The target was the endoribonuclease YbeY, a bacterial enzyme of ribosomal RNA maturation, here from the Terrabacteria group. Its site was formed mainly by helices and loops, where aromatic and histidine side chains lay among charges of both signs.

Target sequence: MNHLIRVTTEVELAHEDEVRDLITRCAQQVLASEGIDFDAFIDVTIVDGETIRQMNAEYRDKDAVTDVLSFPMYDFYNGEAQEELEYDPEIDKVMLGDMILNYDRAVEQAADFGHSPERECGFLTVHSVLHLLGYDHEREEDDRKLMRGKEEENLTALGLVRA

The binder was a nanobody, and its first parent sequence was: EVQLVESGGGLVQPGGSLTLSCAASGFTFDPYFMAWYRQAPGKKRELVAGVDDDGYTNYMDSVKGRFTISRDNAKNSVYLQMNSLRAEDTAVYYCAAYFYGWGLERYWGQGTLVTVSS

Predicted structure:
């Protein structure tokens, strides 16, 4: 598979190249683990708190800063497409959706949770890609447990374990 | 409607103990990271202790060995056992819930006051 994970930064980041690489590796790990058999495109944008607040208000009716937003392009259910997927002719990939990341919030959360920034950023990336693939921790308990299990399996495979 | 309701605060002497409780409603409790924060007058709100959905705990250094966080998913509740209390533990204590992804904000309780004084 030849996936494309495009990472655009709209903020200044310490260690920008490492953050971009981390997000890319985490997204590709999930796609591989889920057995994705088409060339996927995921568009990742790293933004500030004000930008993600505006997007959260517009899309989710929540006027608040948050850590990540995920915008699926297609209807998936627990890793399985529920509709026909179409290749985008300009990129020759299937657009799975967008991930909007507030990296400053991720660093804050890492400190609060006792995790490394790398583990937290990796978790949010894995979490977001699983959402793009129709996993949902709010539907019912079996779905939540399934998604949680996949999050930990992928983080373990990436070497992003709890300290 | 999401609600986090703290209880158990009060006046206690140095060296004493208190148990704080937080009852949650209006959301699916089990997947949330639950935490206690505190805020003393004129200071920033700071994390005291947290517990994730797998039961992994984290504590600020100054409370390690004195405070214990626990959760009871059957009761949608989180607790903070505070032992060997000191004057510097005086603060309003807030229950918080964190939900990863999907653009949800952190949820906060109204707070419960703990005063450690002779």
């Amino acid at each position: 598979m030849n996936h494309l994970i495009r990472v655009t930064t709209e903020v200044e980041l310490a260690h920008e190249d490492e953050v971009r690489d981390l997000i890319t590796r985490c997204a590709q790990q999930v796609l591989a683990s889920e057995g994705i058999d088409f060339d996927a495109f995921i568009d990742v944008t790293i933004v500030d708190g004000e930008t993600i607040r505006q997007m959260n208000a517009e899309y989710r009716d929540k006027d608040a800063v948050t850590d990540v937003l995920s915008f699926p392009m297609y209807d998936f259910y627990n890793g399985e497409a529920q509709e026909e997927l179409e290749y985008d002719p300009e990129i020759d990939k299937v657009m799975l959706g967008d991930m909007i990341l507030n990296y400053d919030r991720a660093v804050e959360q890492a400190a609060d949770f006792g995790h490394s920034p790398e583990r937290e950023c990796g978790f949010l990336t894995v979490h977001s890609v699983l959402h793009l693939l129709g996993y949902d921790h709010e539907r019912e308990e079996d779905d939540r447990k399934l998604m949680r299990g996949k999050e930990e399996e992928n983080l373990t495979a990436l070497g992003l374990v709890r300290a | 409607e999401v609600q986090l309701v703290e209880s158990g605060g009060g006046l206690v002497q140095p060296g004493g103990s208190l148990t704080l409780s937080c009852a949650a409603s209006g959301f699916t409790f089990d997947p949330y990271f639950m935490a206690w924060y505190r805020q003393a007058p004129g200071k920033k709100r700071e994390l005291v202790a947290g517990v994730d959905d797998d039961g992994y705990t984290n504590y600020m250094d100054s409370v390690k060995g004195r405070f214990t966080i626990s959760r009871d998913n059957a009761k949608n509740s989180v607790y903070l056992q505070m032992n060997s209390l000191r004057a510097e533990d005086t603060a309003v204590y807030y229950c918080a819930a964190y939900f990863y992804g999907w653009g949800l904000e952190r949820y906060w309780g109204q707070g419960t006051l703990v005063t450690v004084s002779s």

Residues are numbered sequentially along each chain, without an antibody numbering scheme. None of these binders was made or assayed; all structures and outcomes were computed.

## Step 1: Y98T

Binder Y98, in CDR3, rested against target F113. With threonine there, the modelled interface was essentially unchanged, and the parent sequence stayed. T98 still touched F113, which suggested that this contact did not require a ring.

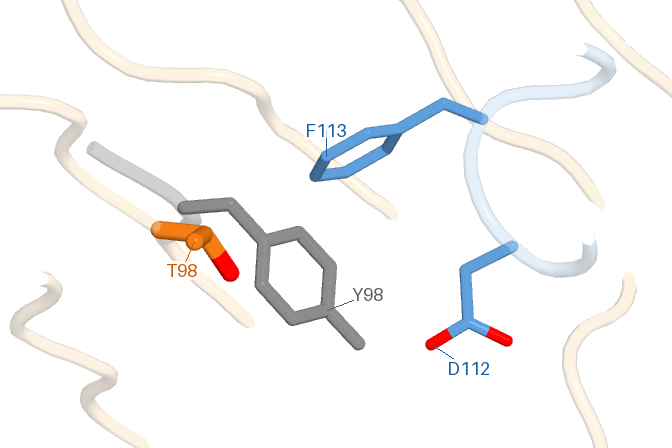
Y98T beside target D112 and F113, with the old side chain gray, the new one orange and target residues blue. In every panel, a dashed line is a polar contact in that particular model; the text goes by what most predictions agree on, which may be fewer bonds.

## Step 2: Y98L and E105V

Leucine replaced the same tyrosine, while valine replaced binder E105, which lay against target A64. The pair was inferior by the score and was dropped. The binder could not be placed reliably, so contacts offered no explanation.

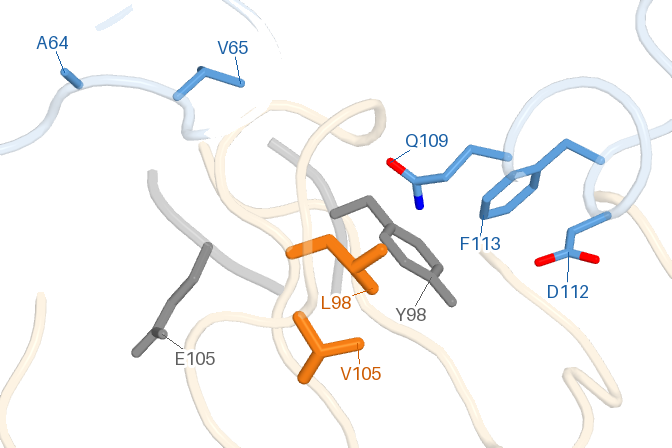
Y98L and E105V with target A64, V65, Q109, D112 and F113.

## Step 3: Y100R

Binder Y100 lay against target F113, E120 and F123, its backbone hydrogen-bonded to H127. The modelled interface improved with arginine, and Y100R entered the parent sequence. R100 kept both phenylalanine contacts and formed a salt bridge with target E120, while the backbone of binder G101 gained a bond to target D67. In this setting, the new interactions probably outweighed the nearby positive charges of target R119 and R148.

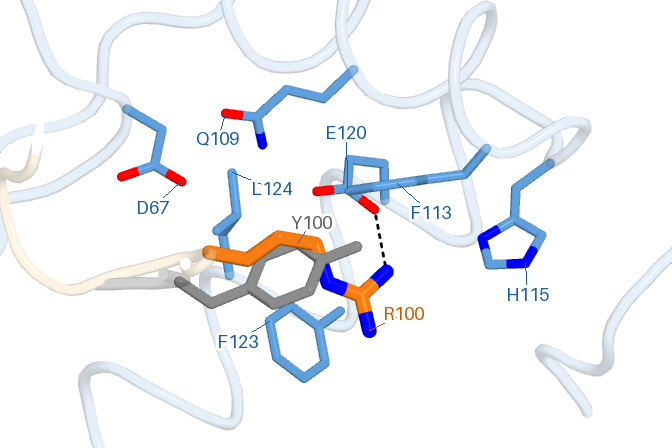
Y100R among target D67, F113, E120 and F123.

## Step 4: W102Y

In the new parent sequence, W102 of CDR3 touched target R60, H131 and H137 and hydrogen-bonded to E138. Tyrosine scored about the same and was not adopted. Y102 lay against target H131, H137 and E138, apparently an adequate exchange for the larger ring's contacts.

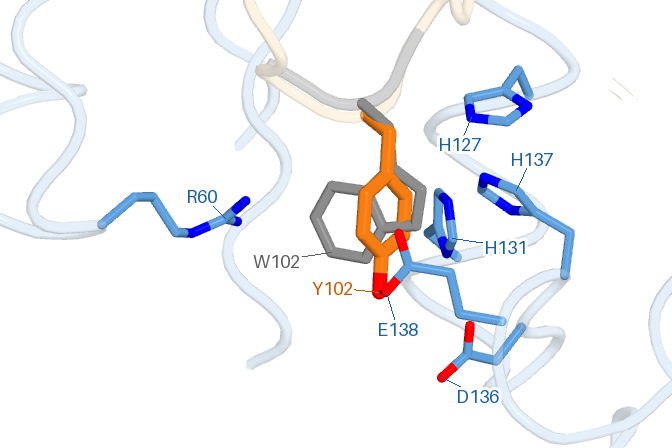
W102Y near target R60, H131, H137 and E138.

## Step 5: D54T and R106L

Binder D54, in CDR2, formed salt bridges with target R148 and R162 but sat near E152. Binder R106, in CDR3, paired with target D112 but sat near R105. Replacing both made little difference to the modelled interface, and neither edit was kept. T54 hydrogen-bonded to target R162, and L106 found no lasting partner. Lost attraction and relieved repulsion may have cancelled.

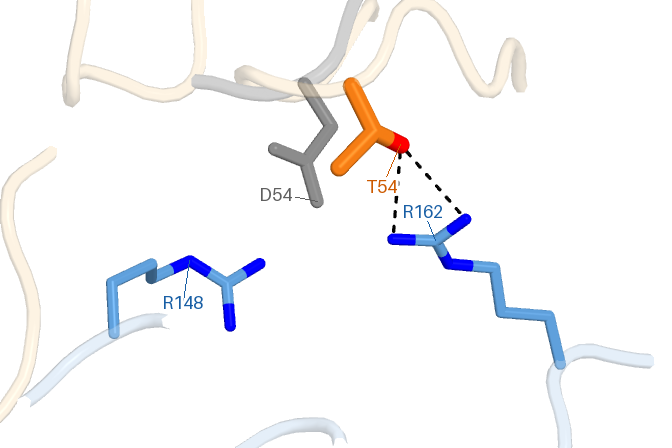
D54T beside target R148 and R162.

## Step 6: W102L

Leucine replaced the binder tryptophan that met target R60, H131, H137 and E138. The variant was level with the parent sequence, which was retained. L102 touched target H137 and E138, and binder F33 gained contact with target D112. An aromatic side chain seemed dispensable at this position.

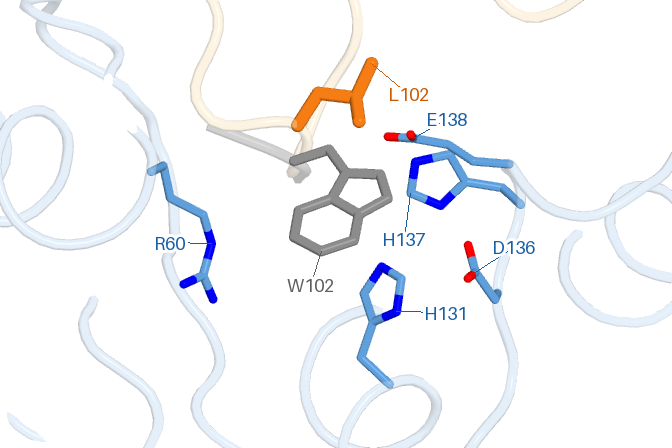
W102L with target R60, H131, H137 and E138.

## Step 7: G101F

Binder G101 hydrogen-bonded through its backbone to target D67 and H127. With phenylalanine, the modelled interface deteriorated, and the edit was discarded. No dependable pose emerged, but a bulky ring plausibly did not fit where the backbone approached the target so closely.

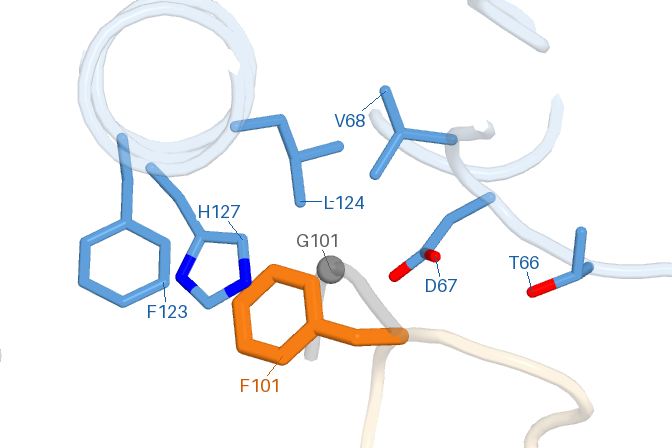
G101F among target D67, V68, F123 and H127.

## Step 8: F33H and L104D

F33 in CDR1 leaned on target F113, and L104 in CDR3 on target K62. The double edit was neither superior nor inferior by the score and was left behind. H33 preserved the F113 contact, while the backbones of binder D104 and W102 bonded to target T66 and H127, respectively. Histidine's flat ring probably stood in for that of phenylalanine.

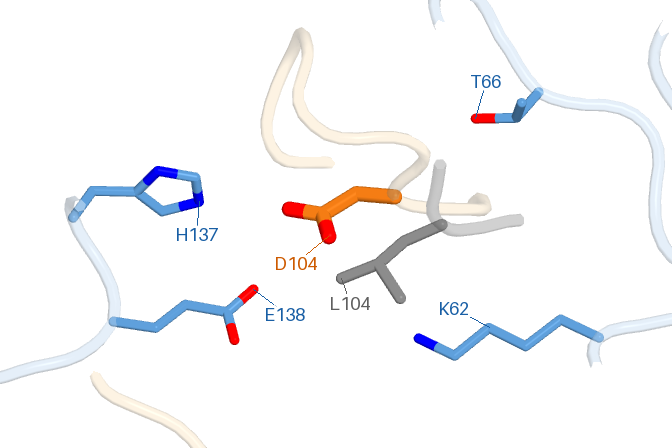
L104D near target K62, T66, H137 and E138.

## Step 9: Y56Q and R100T

Binder Y56, in CDR2, lay against target R162, while binder R100 engaged target F113, F123 and E120. The modelled interface deteriorated sharply, so the parent sequence stood. The pose was too uncertain to interpret. Threonine may have lacked the reach of arginine, but its effect could not be separated from the loss of the Y56 ring.

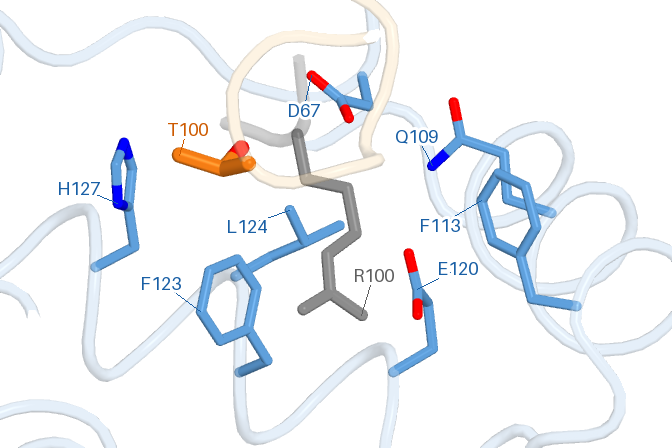
R100T with target F113, E120, F123 and H127.

## Step 10: R100K

Lysine preserved the charge of binder R100, which paired with target E120 alongside F113 and F123. The variant was inferior by the score and was set aside. It gave no trustworthy contacts, but positive charge alone was evidently insufficient. Arginine's flat guanidinium group may have suited the aromatic surroundings better than an amine.

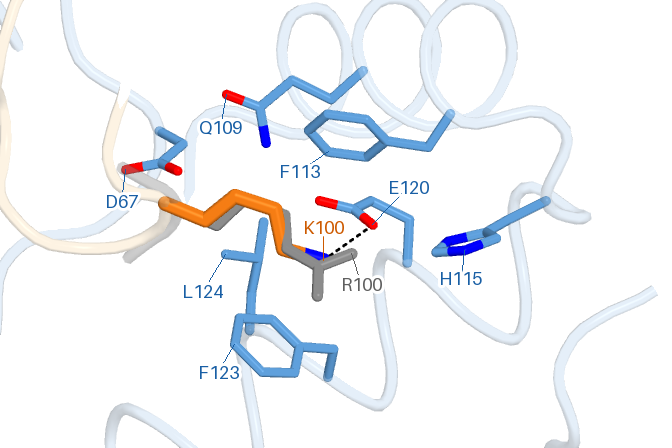
R100K among target D67, F113, E120 and F123.

## Step 11: G103L

The backbone of G103, in CDR3, hydrogen-bonded to target N56 and T66. Leucine made the modelled interface deteriorate, and glycine stayed. With no reliable placement, the cause remained uncertain; a side chain may have crowded the target or restricted the loop's turn.

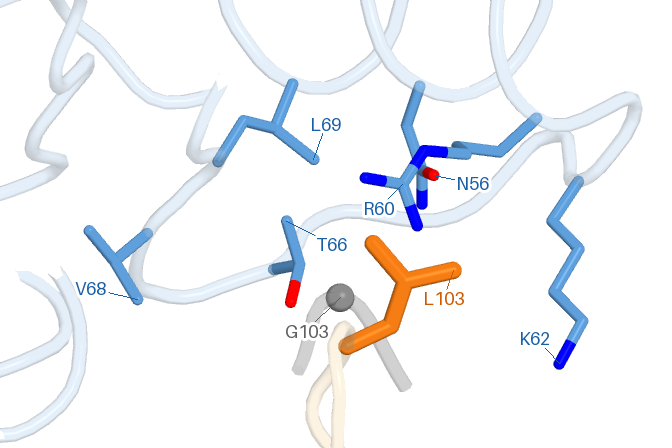
G103L beside target N56, K62, T66 and V68.

## Step 12: D54R and R100Y

One edit reversed the charge of binder D54, the partner of target R148 and R162. The other restored tyrosine in place of binder R100, the partner of target E120. Together they were inferior by the score and were not carried forward. No pose was secure. Repulsion between arginines was plausible, but undoing step 3 could also have accounted for the loss.

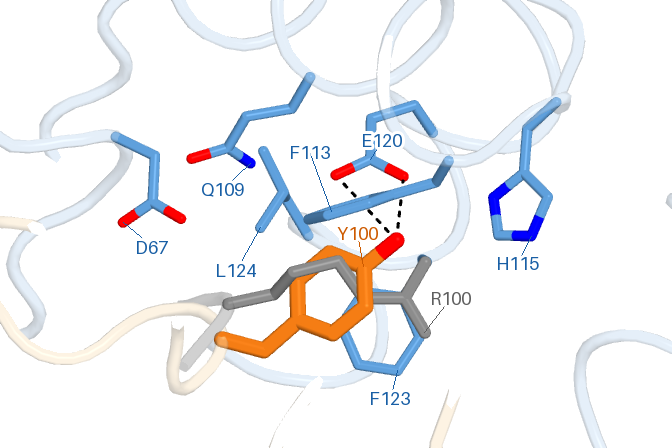
R100Y with target Q109, F113, E120 and F123.

## Step 13: W102D and R106E

Acids replaced two CDR3 residues: W102, which touched target R60, H131, H137 and E138, and R106, which paired with target D112 close to R105. The modelled interface improved, and both edits joined the parent sequence.

D102 touched and hydrogen-bonded to target H131 and made a backbone-to-backbone bond with target V68. E106 only grazed target R105. A smaller residue may have let the loop settle against the target strand, and the charge reversal may have eased repulsion, but neither edit was tried alone.

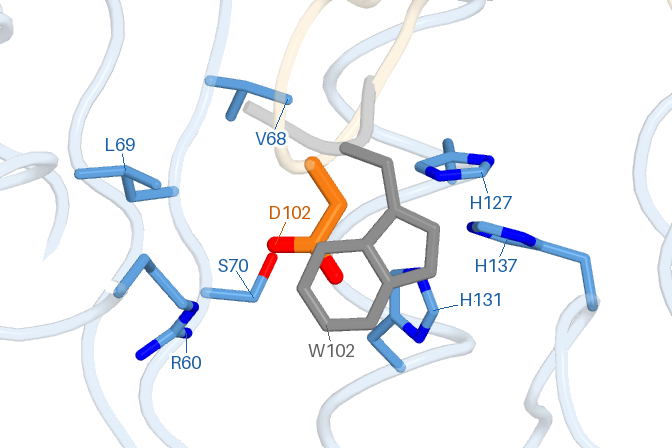
W102D among target R60, V68, H127 and H131.

## Step 14: F29Y

Binder F29, in CDR1, had no persistent contact with the target. Adding a hydroxyl gave a design far superior by the score, which became the parent sequence. Y29 lay against target H137, E138 and R144, and binder Y32 gained contacts with target F113 and H115. Some contacts lapsed, including those of binder P31 with target R144 and binder D54 with target R148.

The more polar ring probably suited this charged patch and helped reseat CDR1. No hydrogen bond from the new hydroxyl was identified, so the contacts only partly explained so large a gain.

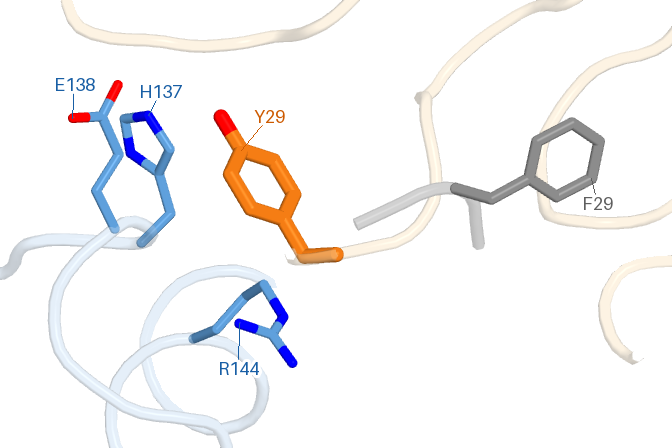
F29Y beside target H137, E138 and R144, with the old binder laid onto the new pose.

## Step 15: Y32M

Binder Y32 now touched target F113 and H115 and hydrogen-bonded to H115 and R162. Methionine left the modelled interface about as it was and was not retained. M32 kept only the F113 contact. Rearrangements may have compensated: binder D54 regained target R148, and binder R100 moved its salt bridge from target E120 to D67.

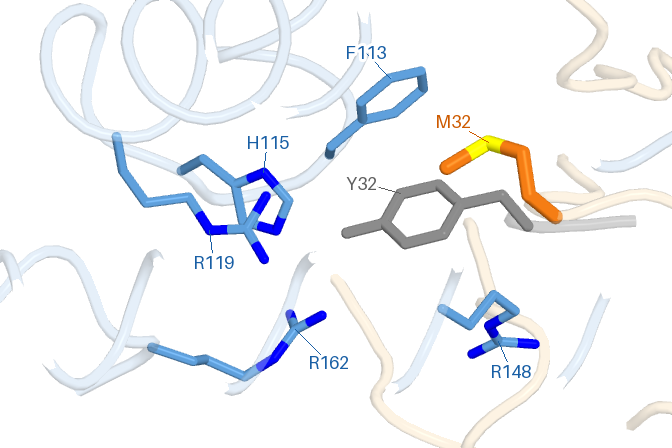
Y32M near target F113, H115 and R162.

## Step 16: G103D

In this parent sequence, binder G103 only brushed target T66, D67 and V68. Aspartate proved inferior by the score and was rejected. D103 touched and hydrogen-bonded to target T66, but neighbouring binder D102 lost a salt bridge with target R60 and lay near the like charge of target D136. Binder Y29 also lost target H137. The local gain apparently cost more elsewhere.

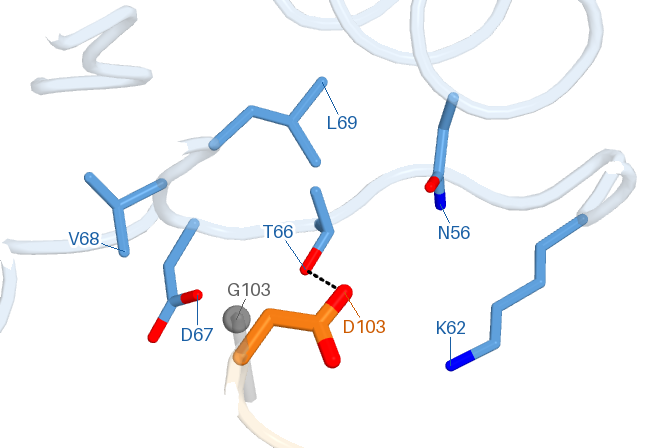
G103D with target K62, T66, D67 and V68.

## Step 17: R100Y

Tyrosine returned, this time alone, in place of binder R100, which touched target F113 and F123, paired with E120 and bonded through its backbone to H137. The two designs were comparable by the score, so arginine remained. Y100 hydrogen-bonded to target D67 and Q109 and lay against D67, F123, L124, H127 and H137. These contacts probably offset the lost salt bridge, suggesting that arginine's earlier advantage depended on the surrounding sequence.

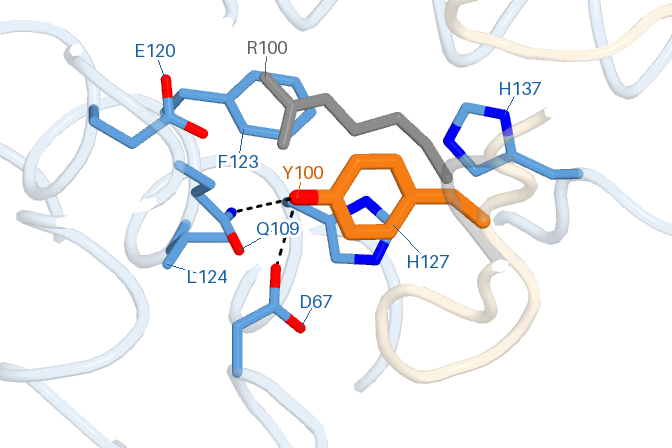
R100Y among target D67, Q109, F123, L124, H127 and H137.

## What the predictions favored

The best design came from step 14 and carried F29Y, Y100R, W102D and R106E. It was far superior to the start by the score, and its interface was predicted with confidence.

Final sequence: EVQLVESGGGLVQPGGSLTLSCAASGFTYDPYFMAWYRQAPGKKRELVAGVDDDGYTNYMDSVKGRFTISRDNAKNSVYLQMNSLRAEDTAVYYCAAYFRGDGLEEYWGQGTLVTVSS

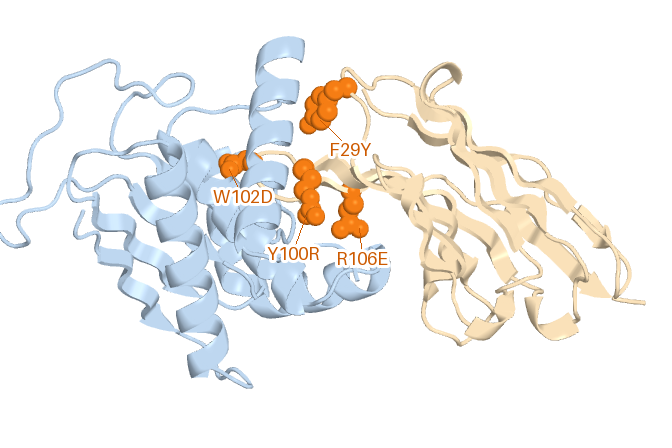
The whole final complex, with the target pale blue, the binder pale orange and side chains that differ from the start as orange spheres.

The predictions favored a binder that surrounded target F113, here with Y32, F33, Y98, R100 and L104, while framework Y37 and L47 met target D112. Several of the positions around F113 tolerated substitution. Binder position 100 was best served by a long side chain with a flat end, arginine or, in the final setting, tyrosine. The clearest single gain came from tyrosine at binder position 29, facing target H137, E138 and R144.

Acidic binder residues answered the target's basic ones. In the final model, D52, D53 and D54 of CDR2 met target R148 and R162, while D102, E105 and E106 of CDR3 paired with target R60, K62 and R105, respectively. Binder position 102 needed no large ring.

The predictions disfavored lysine at binder position 100, as well as the pairs Y98L with E105V, Y56Q with R100T, and D54R with R100Y. They favored keeping glycine at binder positions 101 and 103, where CDR3 ran close to the target and every side chain tried made the modelled interface deteriorate.